Mutating an antibody against a RidA family protein

The target was a RidA family protein from the Burkholderia cepacia complex, with this sequence: MGYARGKRVGNHVFIAGCVASDGSAEVIGSNAYDQTRFIIDKIERYLNELGAELDDVVSTTTHLTGFDHFDGYCRAFSERFGEIRPVNTTVAVASLVDPGHFVEITAIAIVDD

The site was a largely helical surface. Charged target residues such as R37, D41, R75, E79 and E83 lay among the aromatic Y33, F38 and F70, with R85 in an adjoining loop.

The binder was an antibody Fv, numbered here sequentially along each chain. It started as: VH: EVKLEESGGGLVQPGGSMKLSCAASGFKNIYVPMDWVRQSPEKGLEWVAEIFDFDGYIAIHYAESVKGRFTVSRDDSKSSVYLQMNSLRAEDTGIYYCSGNFETYWGQGTLVTVSA VL: QVVLTQSPGIMSASPGEKVTITCSASSSALFMYWFQQKPGTSPKLWIYSTISLASGVPARFRGSGSGTSYSLTISRMEAEDAATYYCQQYSEESTTFGGGTKLEIK

Computed backbone of the complex, before any changes:
């Protein structure tokens, strides 16, 4: 695959869509709540590697495999982003790459000078 | 600066009731989970209850040991969280902490003693 | 629900010694959290999401583990590290703490 997991251009940091995978074949978390918790931790680690923090996130896009997953996703998202409050688009999609993943989140952060 | 301050503890007889308060200051808005956690020498730290208001959804959960006897609530106009404790037992004795945001913030605790 | 068992319950370490405190979960946890508490004070978040140090926590602390087995390690014991340490995990519906490990300085 010819894409980066995260990329920084000046003060702008772009995190590719993250799913609840640690690189193994297993899906981490059996529901959207746990998958979202794992995903946001993963996004935070990528941000930190690029000199940013979760507080710097200004925009997120979320893909769900169905709105059955919305309440669990929304709770986990709010736990981490409730005070940060990035803009967000959440949509349902037909599928994600692997059938066990219910949630994918992409993030953009802007680091203060 | 976020601060949590518990009040309302004291001595109460078994079967009695007590209401604890937690005043939260320094939040722009309380968009984080708020919890009650108690501590005793016998059990150490023990989670009691959670209340979390997120985008019009309210989640409330209780430890099995207090379900049906304790009620957690919040009043956003006063930036406060409450724990109504009924049918108190000796094993409910302990220091009760208010905590928030993944237990990032803790109050100083208020002592509840349930004794004949 | 998930029961967390900490080991040891109490231990002593000399300055400069490596310290390891373990936390065993009765079923798989997603993340483990660690709290430090000194006498007469409230607990403080020490390690979150298994490996991440909370703000102000010295770099000599390390969190590790996955599934049902987690550890807090101090690479070189300092006198200020004497405290009780609790592990904790949460799910959507509940939170549980370990029984604590009291760490004393020799």

All structures and outcomes below were predicted by computation, and none was checked by experiment.

The first variant changed heavy-chain V to T at position 32 and F to A at 52, and light-chain E to P at 92. The valine had touched target E83, the phenylalanine R75, S78 and E79, and the glutamate Y33 and R75. The calculation strongly disfavored it. No reliable pose emerged, although losing the phenylalanine ring plausibly left a gap.

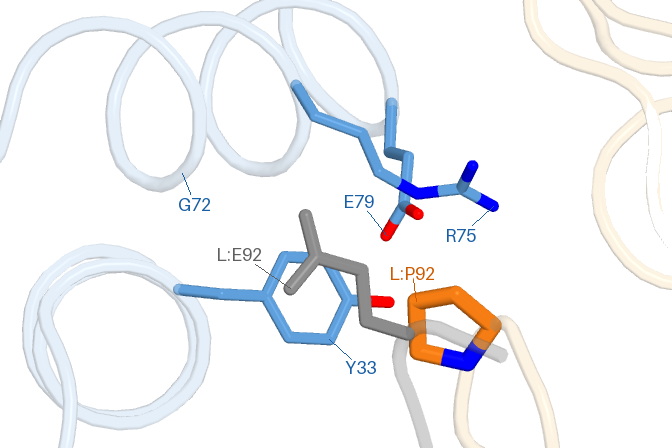
Light-chain E to P at 92, overlaid on the earlier pose near target Y33, R75 and E79, with the old side chain gray, the new orange and the target blue. In every panel, a dashed line is a polar contact in that particular model; the text follows the consensus of the predictions, so the two can differ.

Variant 2 combined heavy-chain P to Y at position 33 and E to I at 50 with light-chain F to R at 31 and E to D at 92. In that order, the old residues had contacted target E79; R75, through a salt bridge; R37, F38 and D41; and Y33 and R75. It ranked far worse and could not be placed reliably. Isoleucine cannot form a salt bridge, which may have contributed.

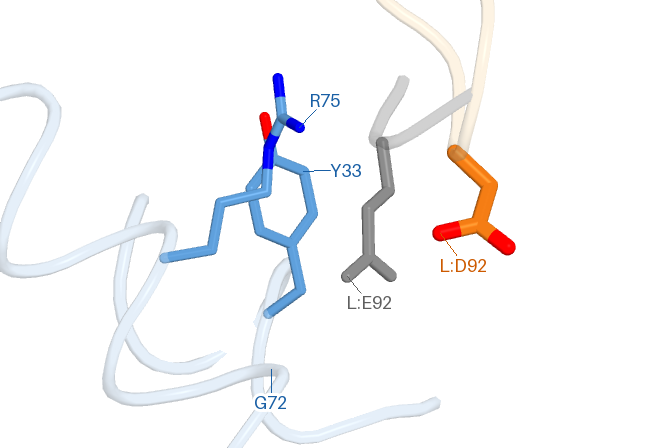
Light-chain E to D at 92, overlaid on the earlier pose near target Y33, G72 and R75.

Variant 3 made heavy-chain V to T at position 32, beside target E83, and Y to S at 57, which had grazed F70 and D71. It added light-chain S to Y at 49 and I to L at 51, both formerly contacting target R45. Predicted binding fell sharply, and an uncertain pose left the cause open.

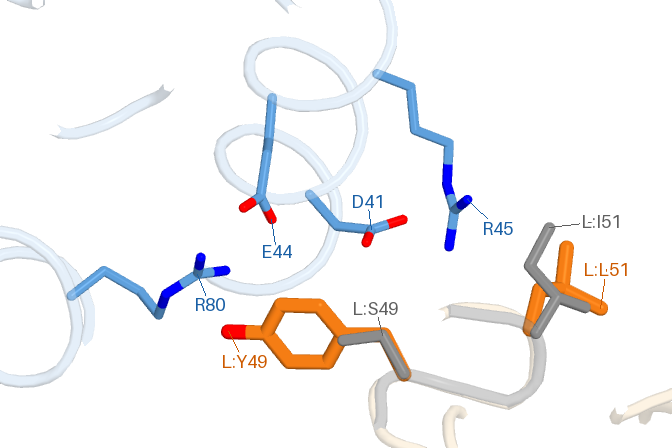
Light-chain S to Y at 49 and I to L at 51, overlaid on the earlier pose near target E44 and R45.

Heavy-chain F to W at position 52 enlarged the ring lying against target R75, S78 and E79 in variant 4. Light-chain Y to I at 90 replaced a neighbor of target R37. The pair was far inferior by the score, with no dependable pose. Tryptophan may have been too bulky, but the mutations were not tested separately.

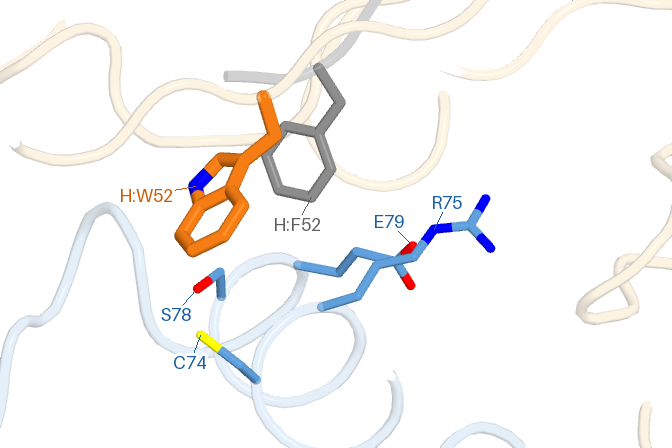
Heavy-chain F to W at 52, with target R75, S78 and E79.

Variant 5 took heavy-chain Y to A at position 31, where the ring had met target G82 and R85. Light-chain L to F at 30 altered a contact with target D34, R37 and F38, and Y to L at 33 a faint one with R37. A much weaker binder was expected, and no trustworthy structure explained why.

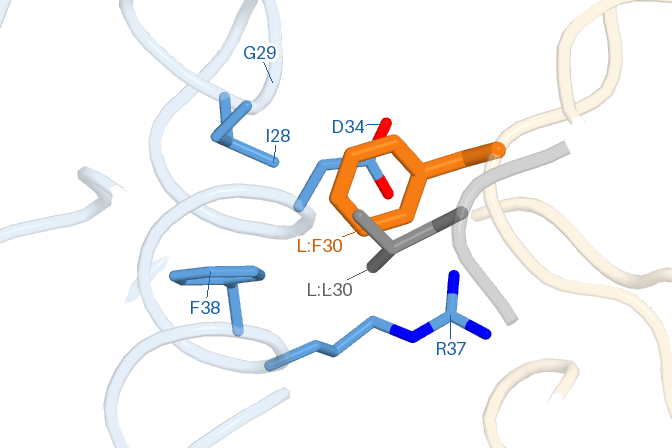
Light-chain L to F at 30, with target D34, R37 and F38.

Variant 6 introduced hydroxyls through heavy-chain F to Y at position 54, against target C74, R75 and S78, and light-chain I to S at 51, against target R45. It ranked better and became the best design so far. The tyrosine kept the same neighbors, while the serine hydrogen-bonded to R45, perhaps suiting that charged residue better than a hydrocarbon had.

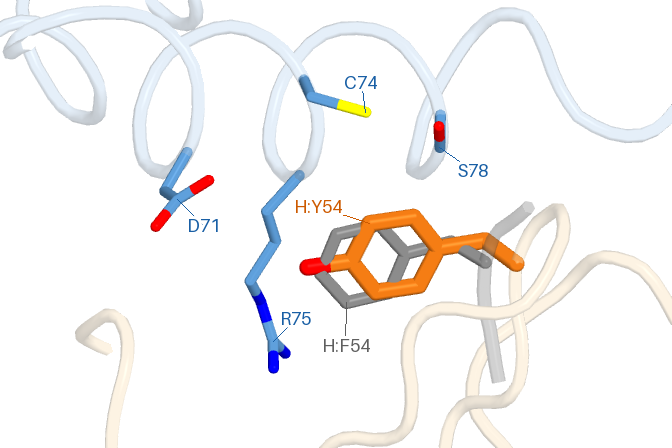
Heavy-chain F to Y at 54, with target C74, R75 and S78.

Variant 7 added heavy-chain N to H at position 101, which had brushed target E79, and light-chain S to K at 52, which had hydrogen-bonded to target R45. The calculation disfavored it. The histidine met E79 and E83 and the lysine paired with E44, but the pose shifted and other heavy-chain contacts with G82, E83 and E79 were lost, possibly outweighing the gains.

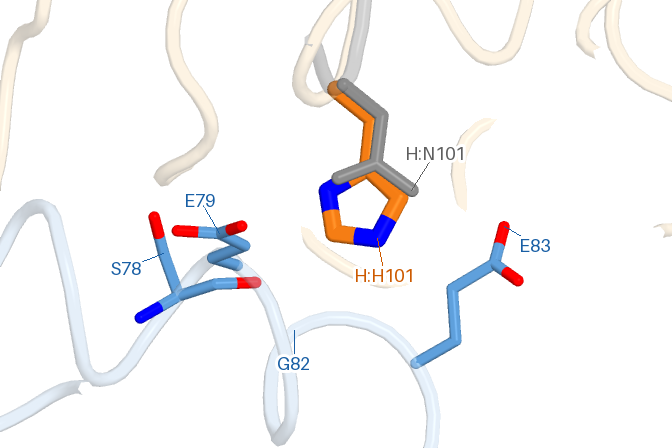
Heavy-chain N to H at 101 near target E79 and E83, with the old binder overlaid on the new pose.

Variant 8 changed heavy-chain N to T at position 29 and Y to W at 57, marginal contacts of target E83 and of F70 and D71, respectively. Light-chain F to Y at 31 altered the ring against target R37, F38 and D41, and S to G at 51 removed an R45 partner. It was predicted to diminish binding greatly. The tryptophan and tyrosine hydrogen-bonded to D71 and D41, but light-chain hydrogen bonds to E44 and R45 disappeared, a likely cost.

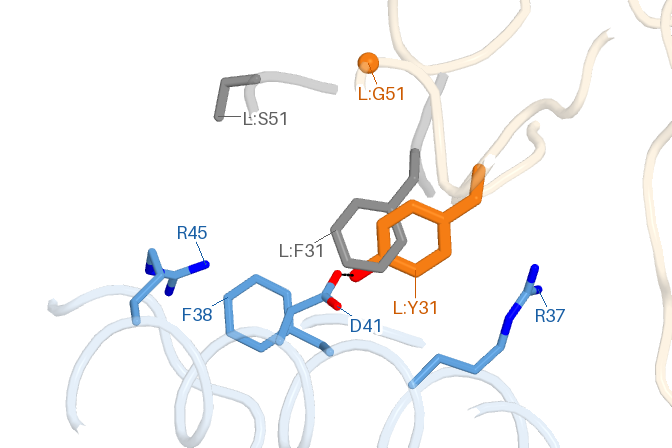
Light-chain F to Y at 31 and S to G at 51, with target R37, D41 and R45.

Light-chain S to E at position 49 and S to T at 51 made up variant 9. Both serines had hydrogen-bonded to target R45, the former through a backbone interaction. It ranked far worse, and the modelled complex was too uncertain to explain the drop.

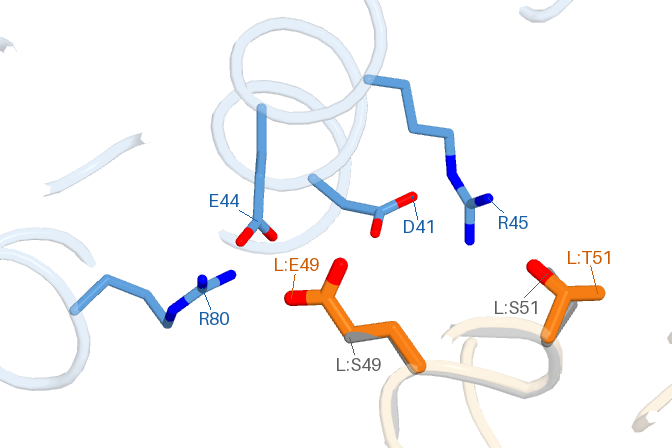
Light-chain S to E at 49 and S to T at 51, overlaid on the earlier pose near target E44 and R45.

Variant 10 carried heavy-chain F to I at position 27 and P to Y at 33, where the old residues had skimmed target E83 and E79. Light-chain F to K at 31 and Y to Q at 90 replaced rings against target R37. By the score it was much inferior. In a shifted pose, the glutamine hydrogen-bonded to target Y33 and the lysine paired with D41. That lysine also lay near R37 and R80, where repulsion may have hurt.

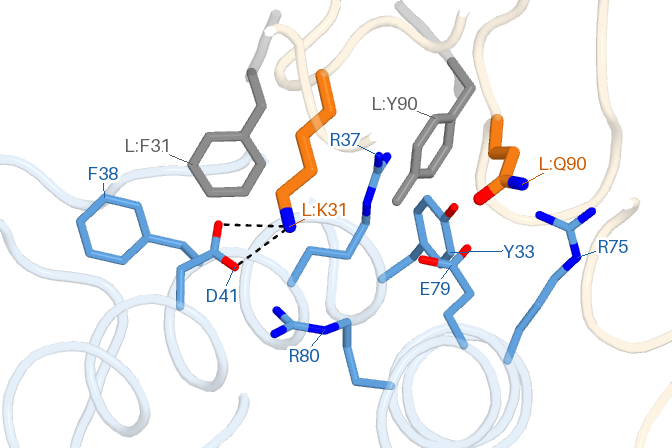
Light-chain F to K at 31 and Y to Q at 90, with target Y33, R37, D41 and R80.

Variant 11 made light-chain F to Y at position 31, S to K at 52 and Y to R at 90. The rings had lain against target R37, and the serine had bonded to R45. This set was predicted to boost binding and was carried forward. The pose shifted, with the tyrosine hydrogen-bonding to D41, the lysine forming salt bridges to D41 and E44 despite nearby R80, and the arginine pairing with E79. Charge complementarity probably helped, though the same tyrosine and lysine had each appeared in poorer variants.

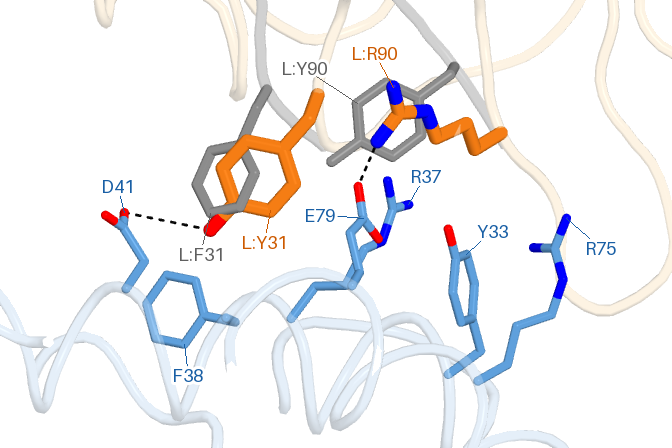
Light-chain Y to R at 90 and F to Y at 31, with target R37, D41 and E79.

Variant 12 changed heavy-chain Y to K at position 31, faintly touching target S78 and G82; Y to R at 54, against F70 and C74; and F to L at 102, against R75 and E79. Light-chain Y to W at 48 replaced a residue grazing target R80. A weaker binder was expected. The arginine paired with D71 and the tryptophan met R80, but the leucine missed R75 and heavy-chain Y57 left F70 and D71. Lost aromatic contact may have been responsible.

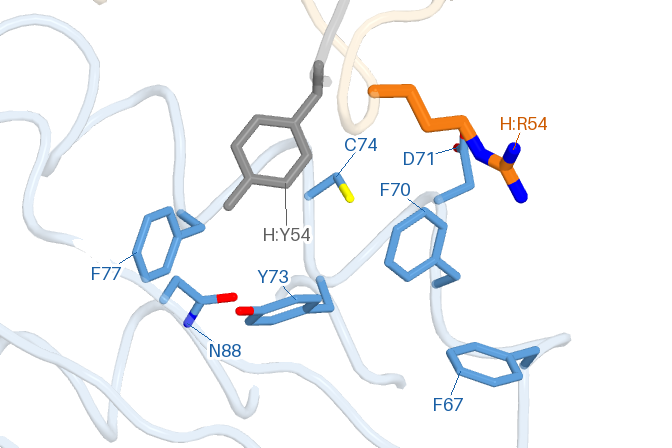
Heavy-chain Y to R at 54, with target F70, D71 and C74.

In variant 13, heavy-chain Y to I at position 57, F to Y at 102 and Y to L at 105 replaced partners of target D71, R75 and E83, respectively. Light-chain L to M at 30 altered a contact with target D34. The calculation heavily disfavored it. The new tyrosine bonded to the R75 backbone and the methionine reached F38, but the isoleucine lost D71 and the leucine lost E83. Those acids probably preferred tyrosine, which can donate a hydrogen bond.

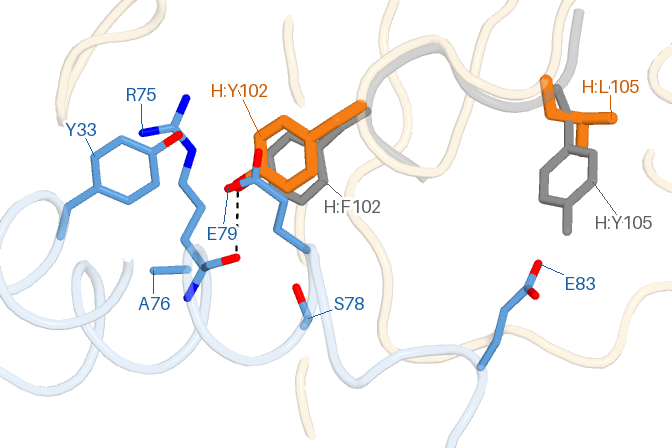
Heavy-chain F to Y at 102 and Y to L at 105, with target R75, E79 and E83.

Variant 14 shortened side chains through heavy-chain N to G at position 29 and E to D at 50, and light-chain Y to H at 31. These had bonded to target R85, R75 and D41, respectively, with the tyrosine also lying against R37. It ranked worse. The R75 salt bridge and D41 hydrogen bond survived, but the surrounding packing and the R85 bond did not, suggesting that reach mattered as well as polarity.

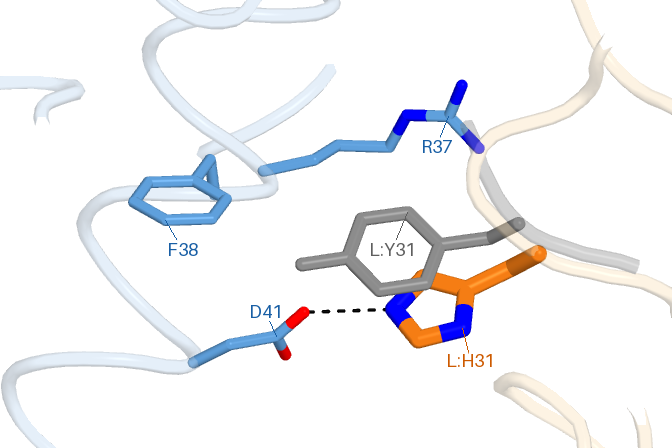
Light-chain Y to H at 31, with target R37, F38 and D41.

Variant 15 paired heavy-chain F to Y at position 102, against target R75 and E79, with light-chain R to L at 90, which had touched target Y33 and formed a salt bridge with E79. Binding was predicted to diminish greatly. The tyrosine hydrogen-bonded to E79 but left R75, and the leucine kept only a backbone hydrogen bond with R37. The missing salt bridge was a likely cause, although this tyrosine also featured in variant 13.

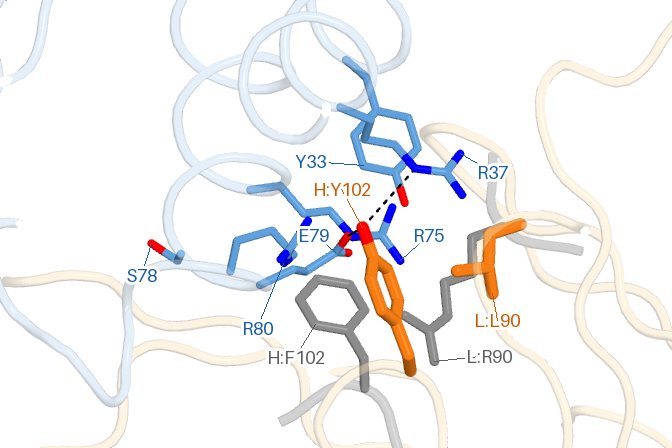
Heavy-chain F to Y at 102 and light-chain R to L at 90, with target Y33, R75 and E79.

Variant 16 made heavy-chain D to N at position 53, G to F at 56, N to H at 101 and T to K at 104. Only N101 had held a steady contact, a hydrogen bond to target E83. Superior by the score, it became the best design so far. The histidine bonded to the backbone of S78 and E79, the lysine paired with E83, and positions 53 and 56 stayed off the target. The new polar contacts plausibly helped, though variant 7 showed that this histidine guaranteed no gain.

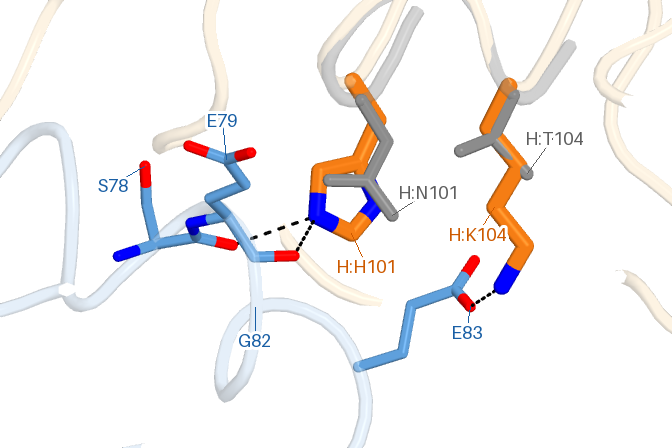
Heavy-chain N to H at 101 and T to K at 104, with target S78, E79 and E83.

Variant 17 changed heavy-chain P to V at position 33, H to F at 101, F to V at 102 and K to S at 104. The proline had grazed target S78, the histidine had bonded to S78 and E79, the phenylalanine had met R75 and E79, and the lysine had paired with E83. It was expected to be a weaker binder. V33 settled against S78 and E79, but the histidine's hydrogen bonds, the ring's R75 contact and the salt bridge vanished, probably a poor exchange.

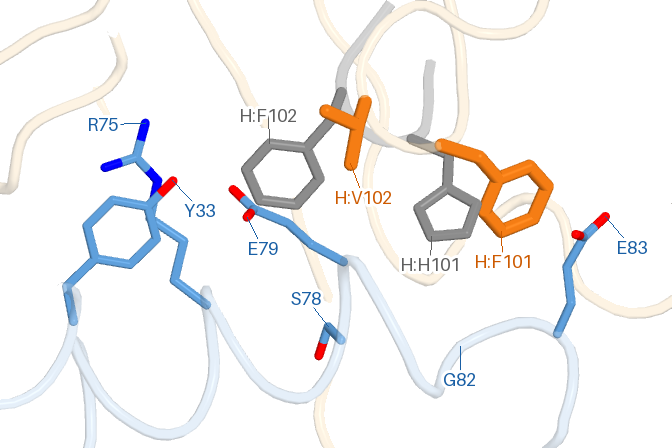
Heavy-chain H to F at 101 and F to V at 102, with target R75, S78, E79 and E83.

The best design overall was variant 16, which retained the mutations of variants 6 and 11. It ranked far better than the start, with a confidently predicted interface. Its sequence was: VH: EVKLEESGGGLVQPGGSMKLSCAASGFKNIYVPMDWVRQSPEKGLEWVAEIFNYDFYIAIHYAESVKGRFTVSRDDSKSSVYLQMNSLRAEDTGIYYCSGHFEKYWGQGTLVTVSA VL: QVVLTQSPGIMSASPGEKVTITCSASSSALYMYWFQQKPGTSPKLWIYSTSKLASGVPARFRGSGSGTSYSLTISRMEAEDAATYYCQQRSEESTTFGGGTKLEIK

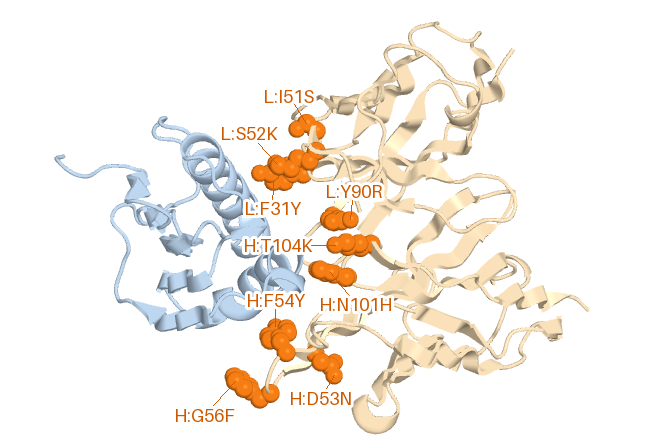
The final complex, with the target pale blue, the binder pale orange and side chains differing from the start as orange spheres.

Although mutations were only judged in groups, the predictions favored positive charges and hydrogen-bond donors facing the target's acids. Light-chain Y31 served target D41, K52 served D41 and E44, and R90 served E79. Heavy-chain H101, K104 and Y105 surrounded target E83. Along target F70 to E79, the predictions favored aromatic rings at heavy-chain 52, 54, 57 and 102, with heavy-chain E50 opposite R75. They disfavored combinations that shrank those rings, swapped the acids' polar partners for hydrophobic residues, or put a positive charge at light-chain 31, beside target R37.